The target is a nuclear transport factor 2 family protein from Xanthomonas.

Target sequence: MNEKKDAERLMSELLEFAKKMLAQHGEFHPFGAYLSSSEEIVQVGVEGGSAREKVARIEASFRDLAARGGVRVFGIATNIDLAAGDGRVADAIQVFLEHRDGYCADVFFRYELDEGLTILETSAQQGDRRLFALSH

Starting binder sequence: PNYTILPISLDGVIEYLIKPKEKDKPPDADEVIADIRRIIASYPDKDKVRIYVYLQKGNPEADEAYEKIRKEKFKQVRFVIVV

Computed backbone of the complex, before any changes:
């Protein structure tokens, strides 16, 4: 139960920041956050580089942190294009979450950015663990 | 100071960014702490204030300064580590 609670707490922080950047600037660049064992939430950003390069640097930093211990859950937020049911491409906020104890998910928040930000639908799928060591 | 303070508030939400001007120069922690306290004190509803403080990874002098800021345990502060 603590895994999902930890992940949802972190997801809320990532989502709120992403929504704010979208509302203010019309876009956001990849960023991450983690919840420490001492219940501190720390956000992680990257200056420069492509979106793919930013995600790679965040993941590398998170793997290093995971190896040192002291993190309960990682999260990474990205702005993506998501295939809609009618064959069109829709904008979405993707939040990847990986908990040290096994929980792992990708959560998608499809949105429209017209005269304001609207979250249209939310979906989730099992994530692919890649930050914490797998040998346990 | 070796940092800027950027208001980012929208629709009555009280938010600030505190961002170093130069990546390789640490901010003076006491000056940053004083500015954080001043910002928080200027608003009656302190629970609606959020301050994002950017931390440059890989500079030991900057790490020491930011640890001093972290020890103040401001409820309104969220650190952003730049990697």
């Amino acid at each position: 139960m603590n895994e999902k609670k930890d992940a949802e707490r972190l997801m809320s922080e990532l989502l709120e920041f992403a929504k704010k950047m979208l509302a203010q600037h019309g876009e956001f660049h990849p960023f991450g956050a983690y919840l420490s064992s001492s219940e501190e939430i720390v956000q992680v950003g990257v200056e420069g580089g492509s979106a793919r390069e930013k995600v790679a640097r965040i993941e590398a930093s998170f793997r290093d942190l995971a190896a040192r211990g002291g993190v309960r859950v990682f999260g990474i937020a990205t702005n993506i294009d998501l295939a809609a049911g009618d064959g069109r491409v829709a904008d979405a906020i993707q939040v990847f979450l990986e908990h040290r104890d096994g929980y792992c998910a990708d959560v998608f928040f499809r949105y429209e950015l017209d005269e304001g930000l609207t979250i249209l639908e939310t979906s989730a799928q099992q994530g692919d663990r890649r930050l914490f060591a797998l040998s346990h | 100071p070796n940092y800027t303070i950027l208001p980012i508030s929208l629709d009555g939400v009280i938010e600030y960014l505190i961002k170093p001007k130069e990546k390789d120069k640490p901010p003076d922690a006491d000056e940053v702490i004083a500015d954080i306290r001043r910002i928080i004190a200027s608003y009656p509803d302190k629970d609606k204030v959020r301050i994002y403080v950017y931390l440059q990874k890989g500079n030991p002098e900057a790490d020491e300064a930011y640890e001093k800021i972290r020890k103040e345990k401001f409820k309104q502060v969220r650190f952003v580590i730049v990697v």

All structures and binding effects here are computed predictions that only experiments could confirm.

## Leu6Glu + Val83Ile

Compared with the starting design, Leu6Glu + Val83Ile is predicted to bind more strongly. It becomes the template, the best design so far, on which the next variant is built. On binder strand 4, Val83 rests against target Val44 and hydrogen-bonds through its backbone to target Gly45 and Arg57. The longer isoleucine keeps these contacts, reaches target Val46 and adds a backbone hydrogen bond with target Glu47.

Position 6, on strand 1, makes no lasting contact in either model. Elsewhere, binder Tyr66 gains a hydrogen bond to target Glu40, and binder Val82 leaves target Glu47. Fuller nonpolar packing at 83 is plausible as a cause, but paired mutations cannot be credited separately.

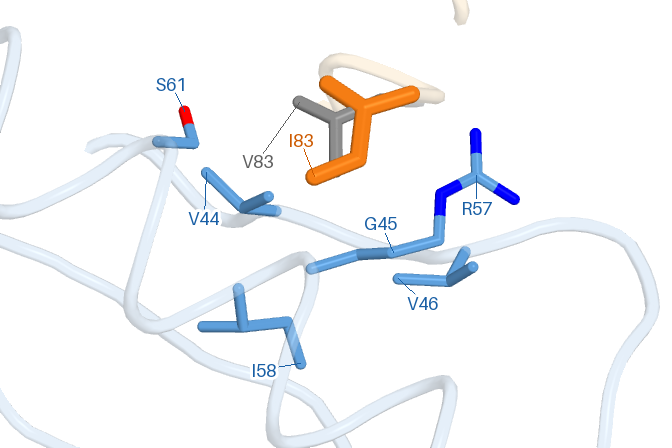
Val83Ile near target Val44, Gly45, Val46 and Arg57, with the old side chain gray, the new one orange and target residues blue. In every panel, a dashed line is a polar contact in that particular model; some don't hold up in repeat predictions, and the text doesn't count them.

## Ile14Thr

Variant Ile14Thr has far higher predicted affinity than the template and replaces it. Neither side chain at this strand 2 position makes steady contact with the target, although binder Leu10 now settles against target Lys19 and Ala23. The smaller, more polar threonine may alter how the sheet sits, but its own contacts do not explain the gain.

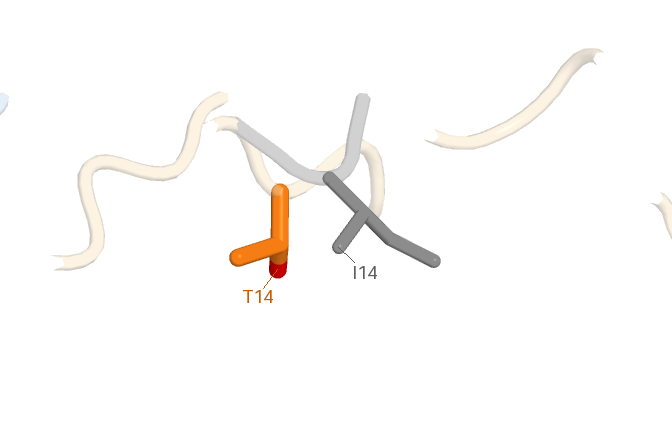
Ile14Thr, with the old binder laid onto the new pose and no target residue near enough to draw.

## Tyr52Trp + Val80Tyr

The predicted effect of Tyr52Trp + Val80Tyr on binding is detrimental, so the template stays. On strand 3, Trp52 keeps tyrosine's contact with target Phe17 and adds target Gln43. On strand 4, Tyr80 keeps valine's contact with that glutamine and adds target Gly45.

Binder Ile83 also reaches target Ile58, but binder Ile8 and Leu10 lose packing against target Gln24, Lys19 and Ala23, and binder Arg50 approaches the similarly positive target Lys20. The combined bulk may push strand 1 away from the target helix.

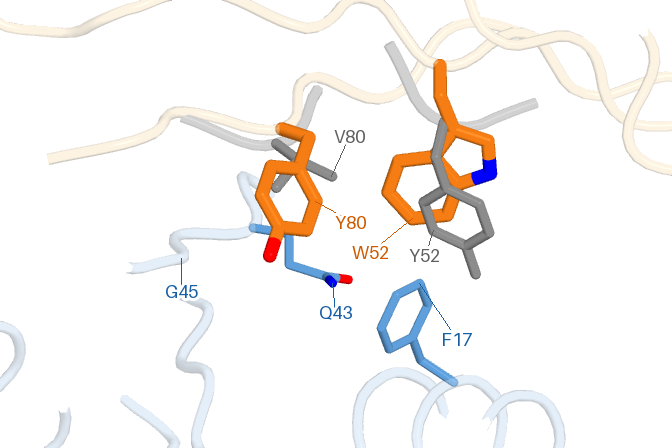
Tyr52Trp + Val80Tyr with target Phe17, Gln43 and Gly45.

## Ile83Glu

For this binder, Ile83Glu is predicted to hinder binding severely and is dropped. Isoleucine lies against target Val44, Val46 and Arg57, whereas the variant cannot be placed reliably, leaving its contacts unknown. A likely problem is the cost of stripping water from a carboxylate beside valines, even with an arginine nearby.

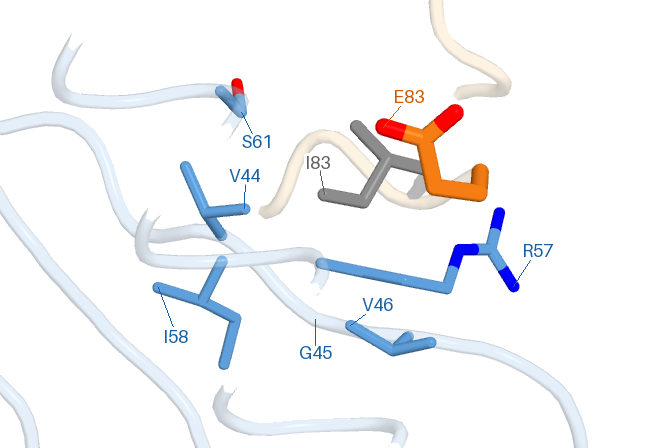
Ile83Glu laid onto the template's pose, near target Val44, Val46 and Arg57.

## Tyr66Arg

Against the template, Tyr66Arg gives stronger modelled binding and is carried forward. On binder helix 2, tyrosine's hydrogen bond to target Glu40 becomes a salt bridge. A long, positively charged side chain probably complements this carboxylate better than a neutral hydroxyl does.

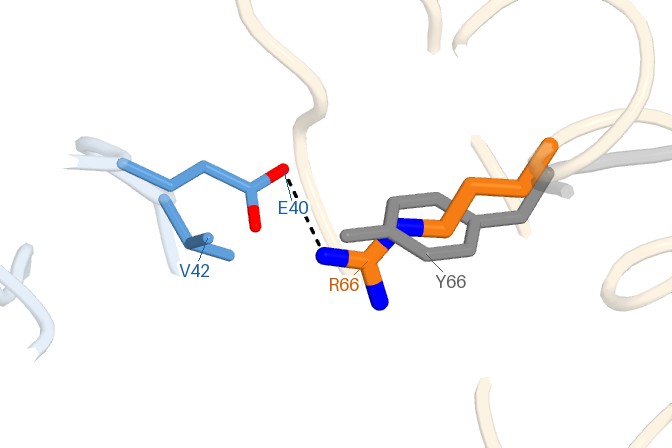
Tyr66Arg with target Glu40 and Val42.

## Leu10Phe

Variant Leu10Phe has far lower computed affinity than the template, so leucine stays. Both side chains reach from strand 1 to target Lys19, Lys20 and Ala23, but other contacts present in the current template disappear. Binder Glu6 loses a hydrogen bond to target His25, binder Ile8 leaves target Lys20, and binder Leu17 leaves target Phe17. The rigid ring may be too large to let its neighbors sit close to the helix.

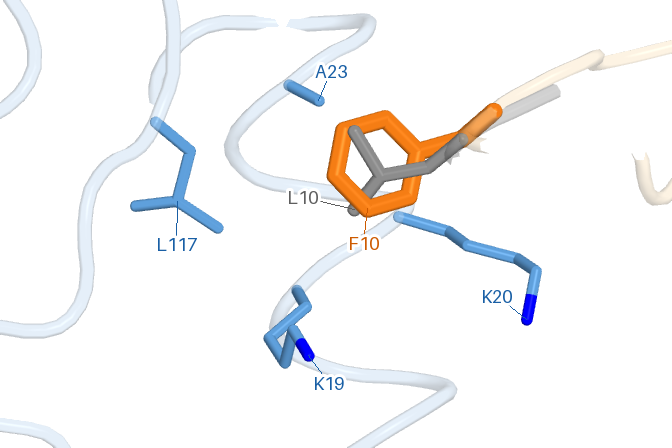
Leu10Phe with target Lys19, Lys20, Ala23 and Leu117.

## Leu17Tyr

The modelled effect of Leu17Tyr on binding is strongly detrimental, and it is not kept. This strand 2 position touches target Phe17 before and after. Binder Ile83 gains contact with target Ile58, but binder Glu6 loses target His25, and binder Ile8 and Val13 both lose target Lys20. A larger side chain with a polar tip seems to disturb the surrounding fit.

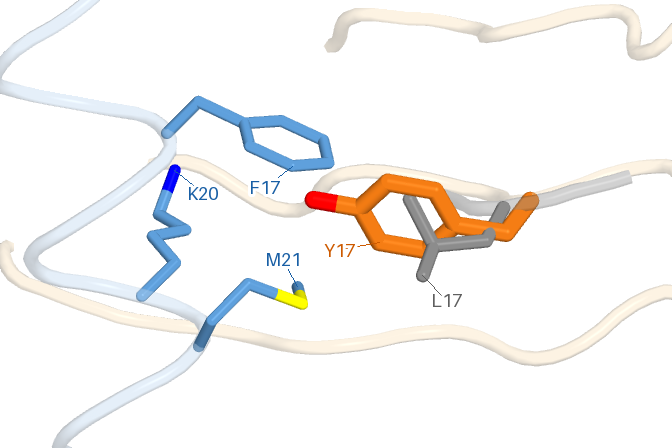
Leu17Tyr with target Phe17, Lys20 and Met21.

## Glu15Phe

For this binder, Glu15Phe is predicted to help binding, and it enters the template. On strand 2, glutamate lies against target Phe17 and Lys20 and forms a salt bridge with the lysine. Phenylalanine gives up the bridge, touches both residues and also reaches target Glu16. The gain may come from added packing or from removing a negative charge beside an aromatic ring and another glutamate. A salt bridge does not always repay the cost of shielding a charge from water.

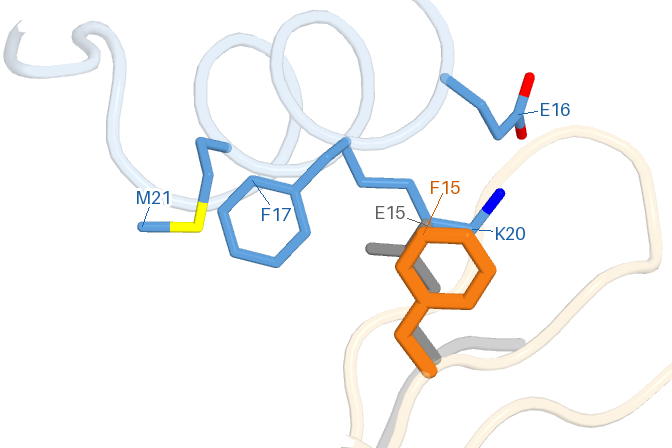
Glu15Phe with target Glu16, Phe17, Lys20 and Met21.

## Arg50Glu

Relative to the template, Arg50Glu is expected to bind more weakly and is set aside. Arginine on strand 3 forms a salt bridge with target Glu13. Glutamate puts a negative charge near that same carboxylate, presumably turning attraction into repulsion.

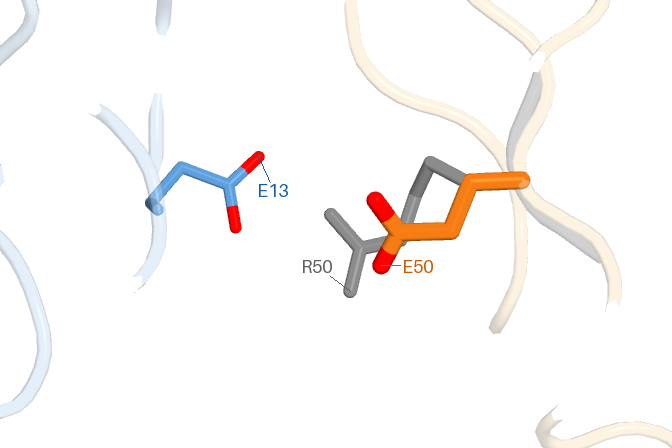
Arg50Glu with target Glu13.

## Lys23Asn

Variant Lys23Asn has predicted affinity similar to that of the template, which stays unchanged. Lysine in this binder loop lies along target Glu47 and forms a salt bridge with it, while the shorter asparagine only grazes it. The bridge apparently contributes little, as is common when water competes for both charges.

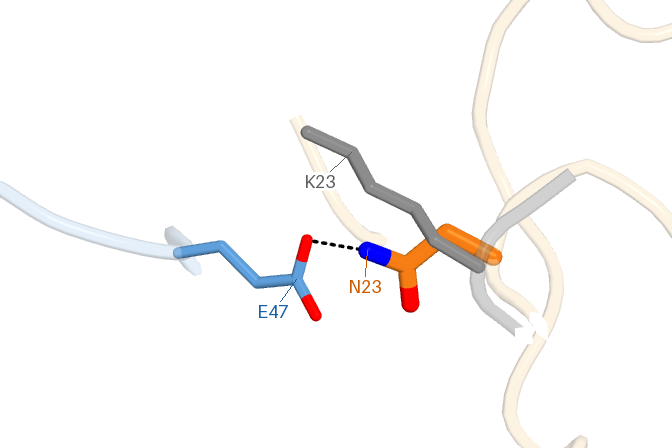
Lys23Asn with target Glu47.

## Tyr54Val + Phe79Gln

The computed effect of Tyr54Val + Phe79Gln on binding is detrimental, and neither is kept. Shortening Tyr54 on strand 3 removes a marginal contact with target Phe17. On strand 4, Gln79 preserves the backbone hydrogen bond with target Gln43. Elsewhere, binder Arg66 loses its salt bridge with target Glu40, which may explain the decline, though either mutation could be responsible.

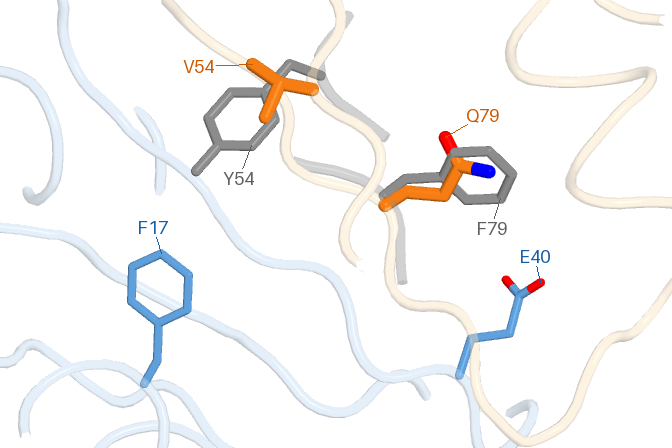
Tyr54Val + Phe79Gln with target Phe17 and Glu40.

## Glu6Ser

For this binder, Glu6Ser is predicted to be roughly binding-neutral, so glutamate stays. Serine on strand 1 loses the hydrogen bond to target His25, and binder Leu17 slips off target Phe17. Both contacts also vanish with Leu10Phe, so their loss alone is unlikely to explain that variant's large decline.

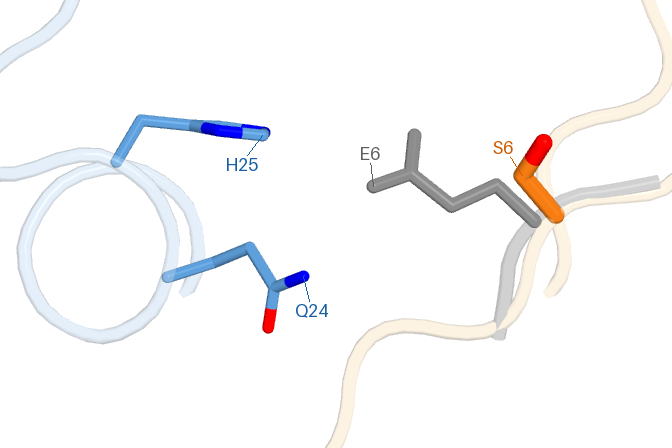
Glu6Ser with target Gln24 and His25.

## Ile8Val + Phe79Tyr

Compared with the template, Ile8Val + Phe79Tyr is about equivalent in modelled binding and is not adopted. Val8 on strand 1 retains isoleucine's contacts with target Lys20 and Gln24, and both it and binder Leu17 now touch target Met21. Binder Tyr79 keeps the backbone bond to target Gln43. These conservative mutations appear to preserve the fit.

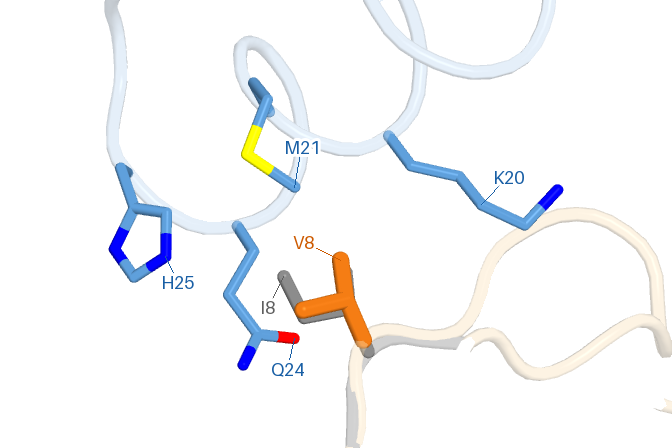
Ile8Val with target Lys20, Met21, Gln24 and His25.

## Ile83Leu

Variant Ile83Leu has computed affinity similar to the template's, so isoleucine remains. Leucine keeps the packing against target Val44, Val46 and Arg57 and extends it to target Ile58 and Ser61, while binder Val82 regains target Glu47. The backbone bond to target Gly45 survives, but those to target Glu47 and Arg57 do not. Extra packing may offset the lost hydrogen bonds.

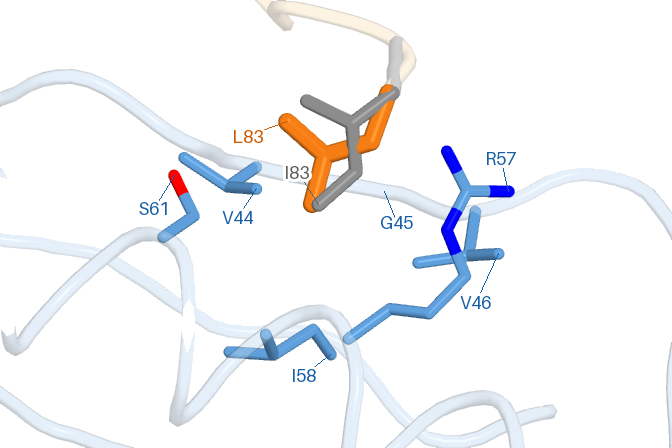
Ile83Leu with target Val44, Val46, Arg57, Ile58 and Ser61.

## Phe15Ala

The predicted effect of Phe15Ala on binding is about neutral, and the template keeps phenylalanine. Alanine still touches target Lys20 but gives up target Glu16 and Phe17, and binder Leu17 also leaves that phenylalanine. Since the binder's ring is dispensable, the earlier gain at 15 probably owes more to removing glutamate than to adding packing.

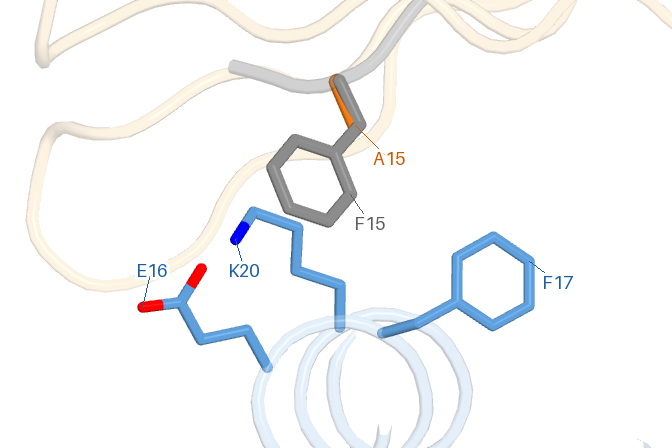
Phe15Ala with target Glu16, Phe17 and Lys20.

## Arg70Gly + Val80Ser

For this binder, Arg70Gly + Val80Ser is modelled as roughly binding-neutral and is not carried forward. Glycine removes a salt bridge from helix 2 to target Glu40. Serine on strand 4 stays against target Gln43, as valine does, and adds a hydrogen bond to it. The effects may cancel, or both may be small, with binder Arg66 still serving target Glu40.

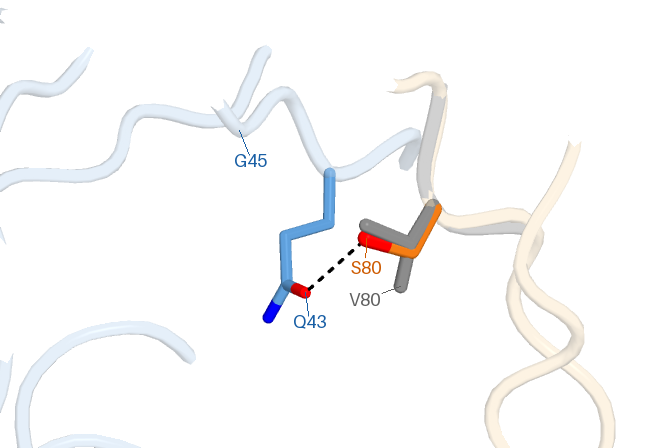
Val80Ser with target Gln43 and Gly45.

## Lys57Leu

Against the template, Lys57Leu gives about equivalent predicted binding, so lysine stays. In this binder loop, lysine only brushes target Ser61 and leucine makes no lasting contact, suggesting that little is at stake in the exchange.

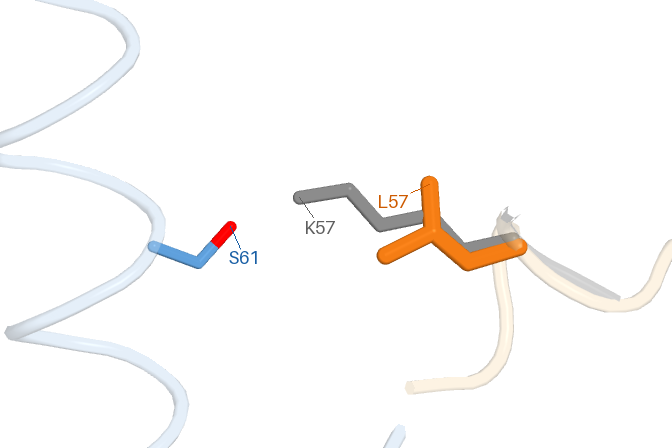
Lys57Leu with target Ser61.

## The best design

The best design carries Leu6Glu + Ile14Thr + Glu15Phe + Tyr66Arg + Val83Ile. It is predicted to bind far better than the start, and its interface is modelled with confidence.

Final binder sequence: PNYTIEPISLDGVTFYLIKPKEKDKPPDADEVIADIRRIIASYPDKDKVRIYVYLQKGNPEADEAREKIRKEKFKQVRFVIVI

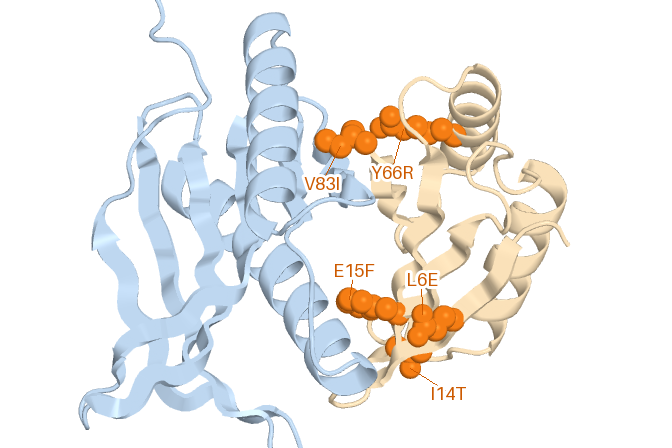
The final complex, with the target pale blue, the binder pale orange and side chains that differ from the start as orange spheres.

## What this target wants

The predictions favor a binder whose strand 4 pairs with a target strand, through backbone bonds from positions 79, 81 and 83 to target Gln43, Gly45 and Glu47. Position 83 does best with a branched nonpolar side chain, isoleucine or leucine, and very poorly with glutamate.

Against the target helix bearing Phe17 and Lys20, the models favor leucine over larger aromatics at binder positions 10 and 17, and a nonpolar residue, large or small, over glutamate at 15. Threonine is strongly preferred to isoleucine at 14, despite making no steady contact.

They also favor arginine at binder positions 50 and 66, facing target Glu13 and Glu40, whereas the salt bridge from binder Lys23 appears optional. The choices to avoid are glutamate at 15, 50 or 83, extra bulk at 10 or 17, and the pairs Tyr52Trp + Val80Tyr and Tyr54Val + Phe79Gln.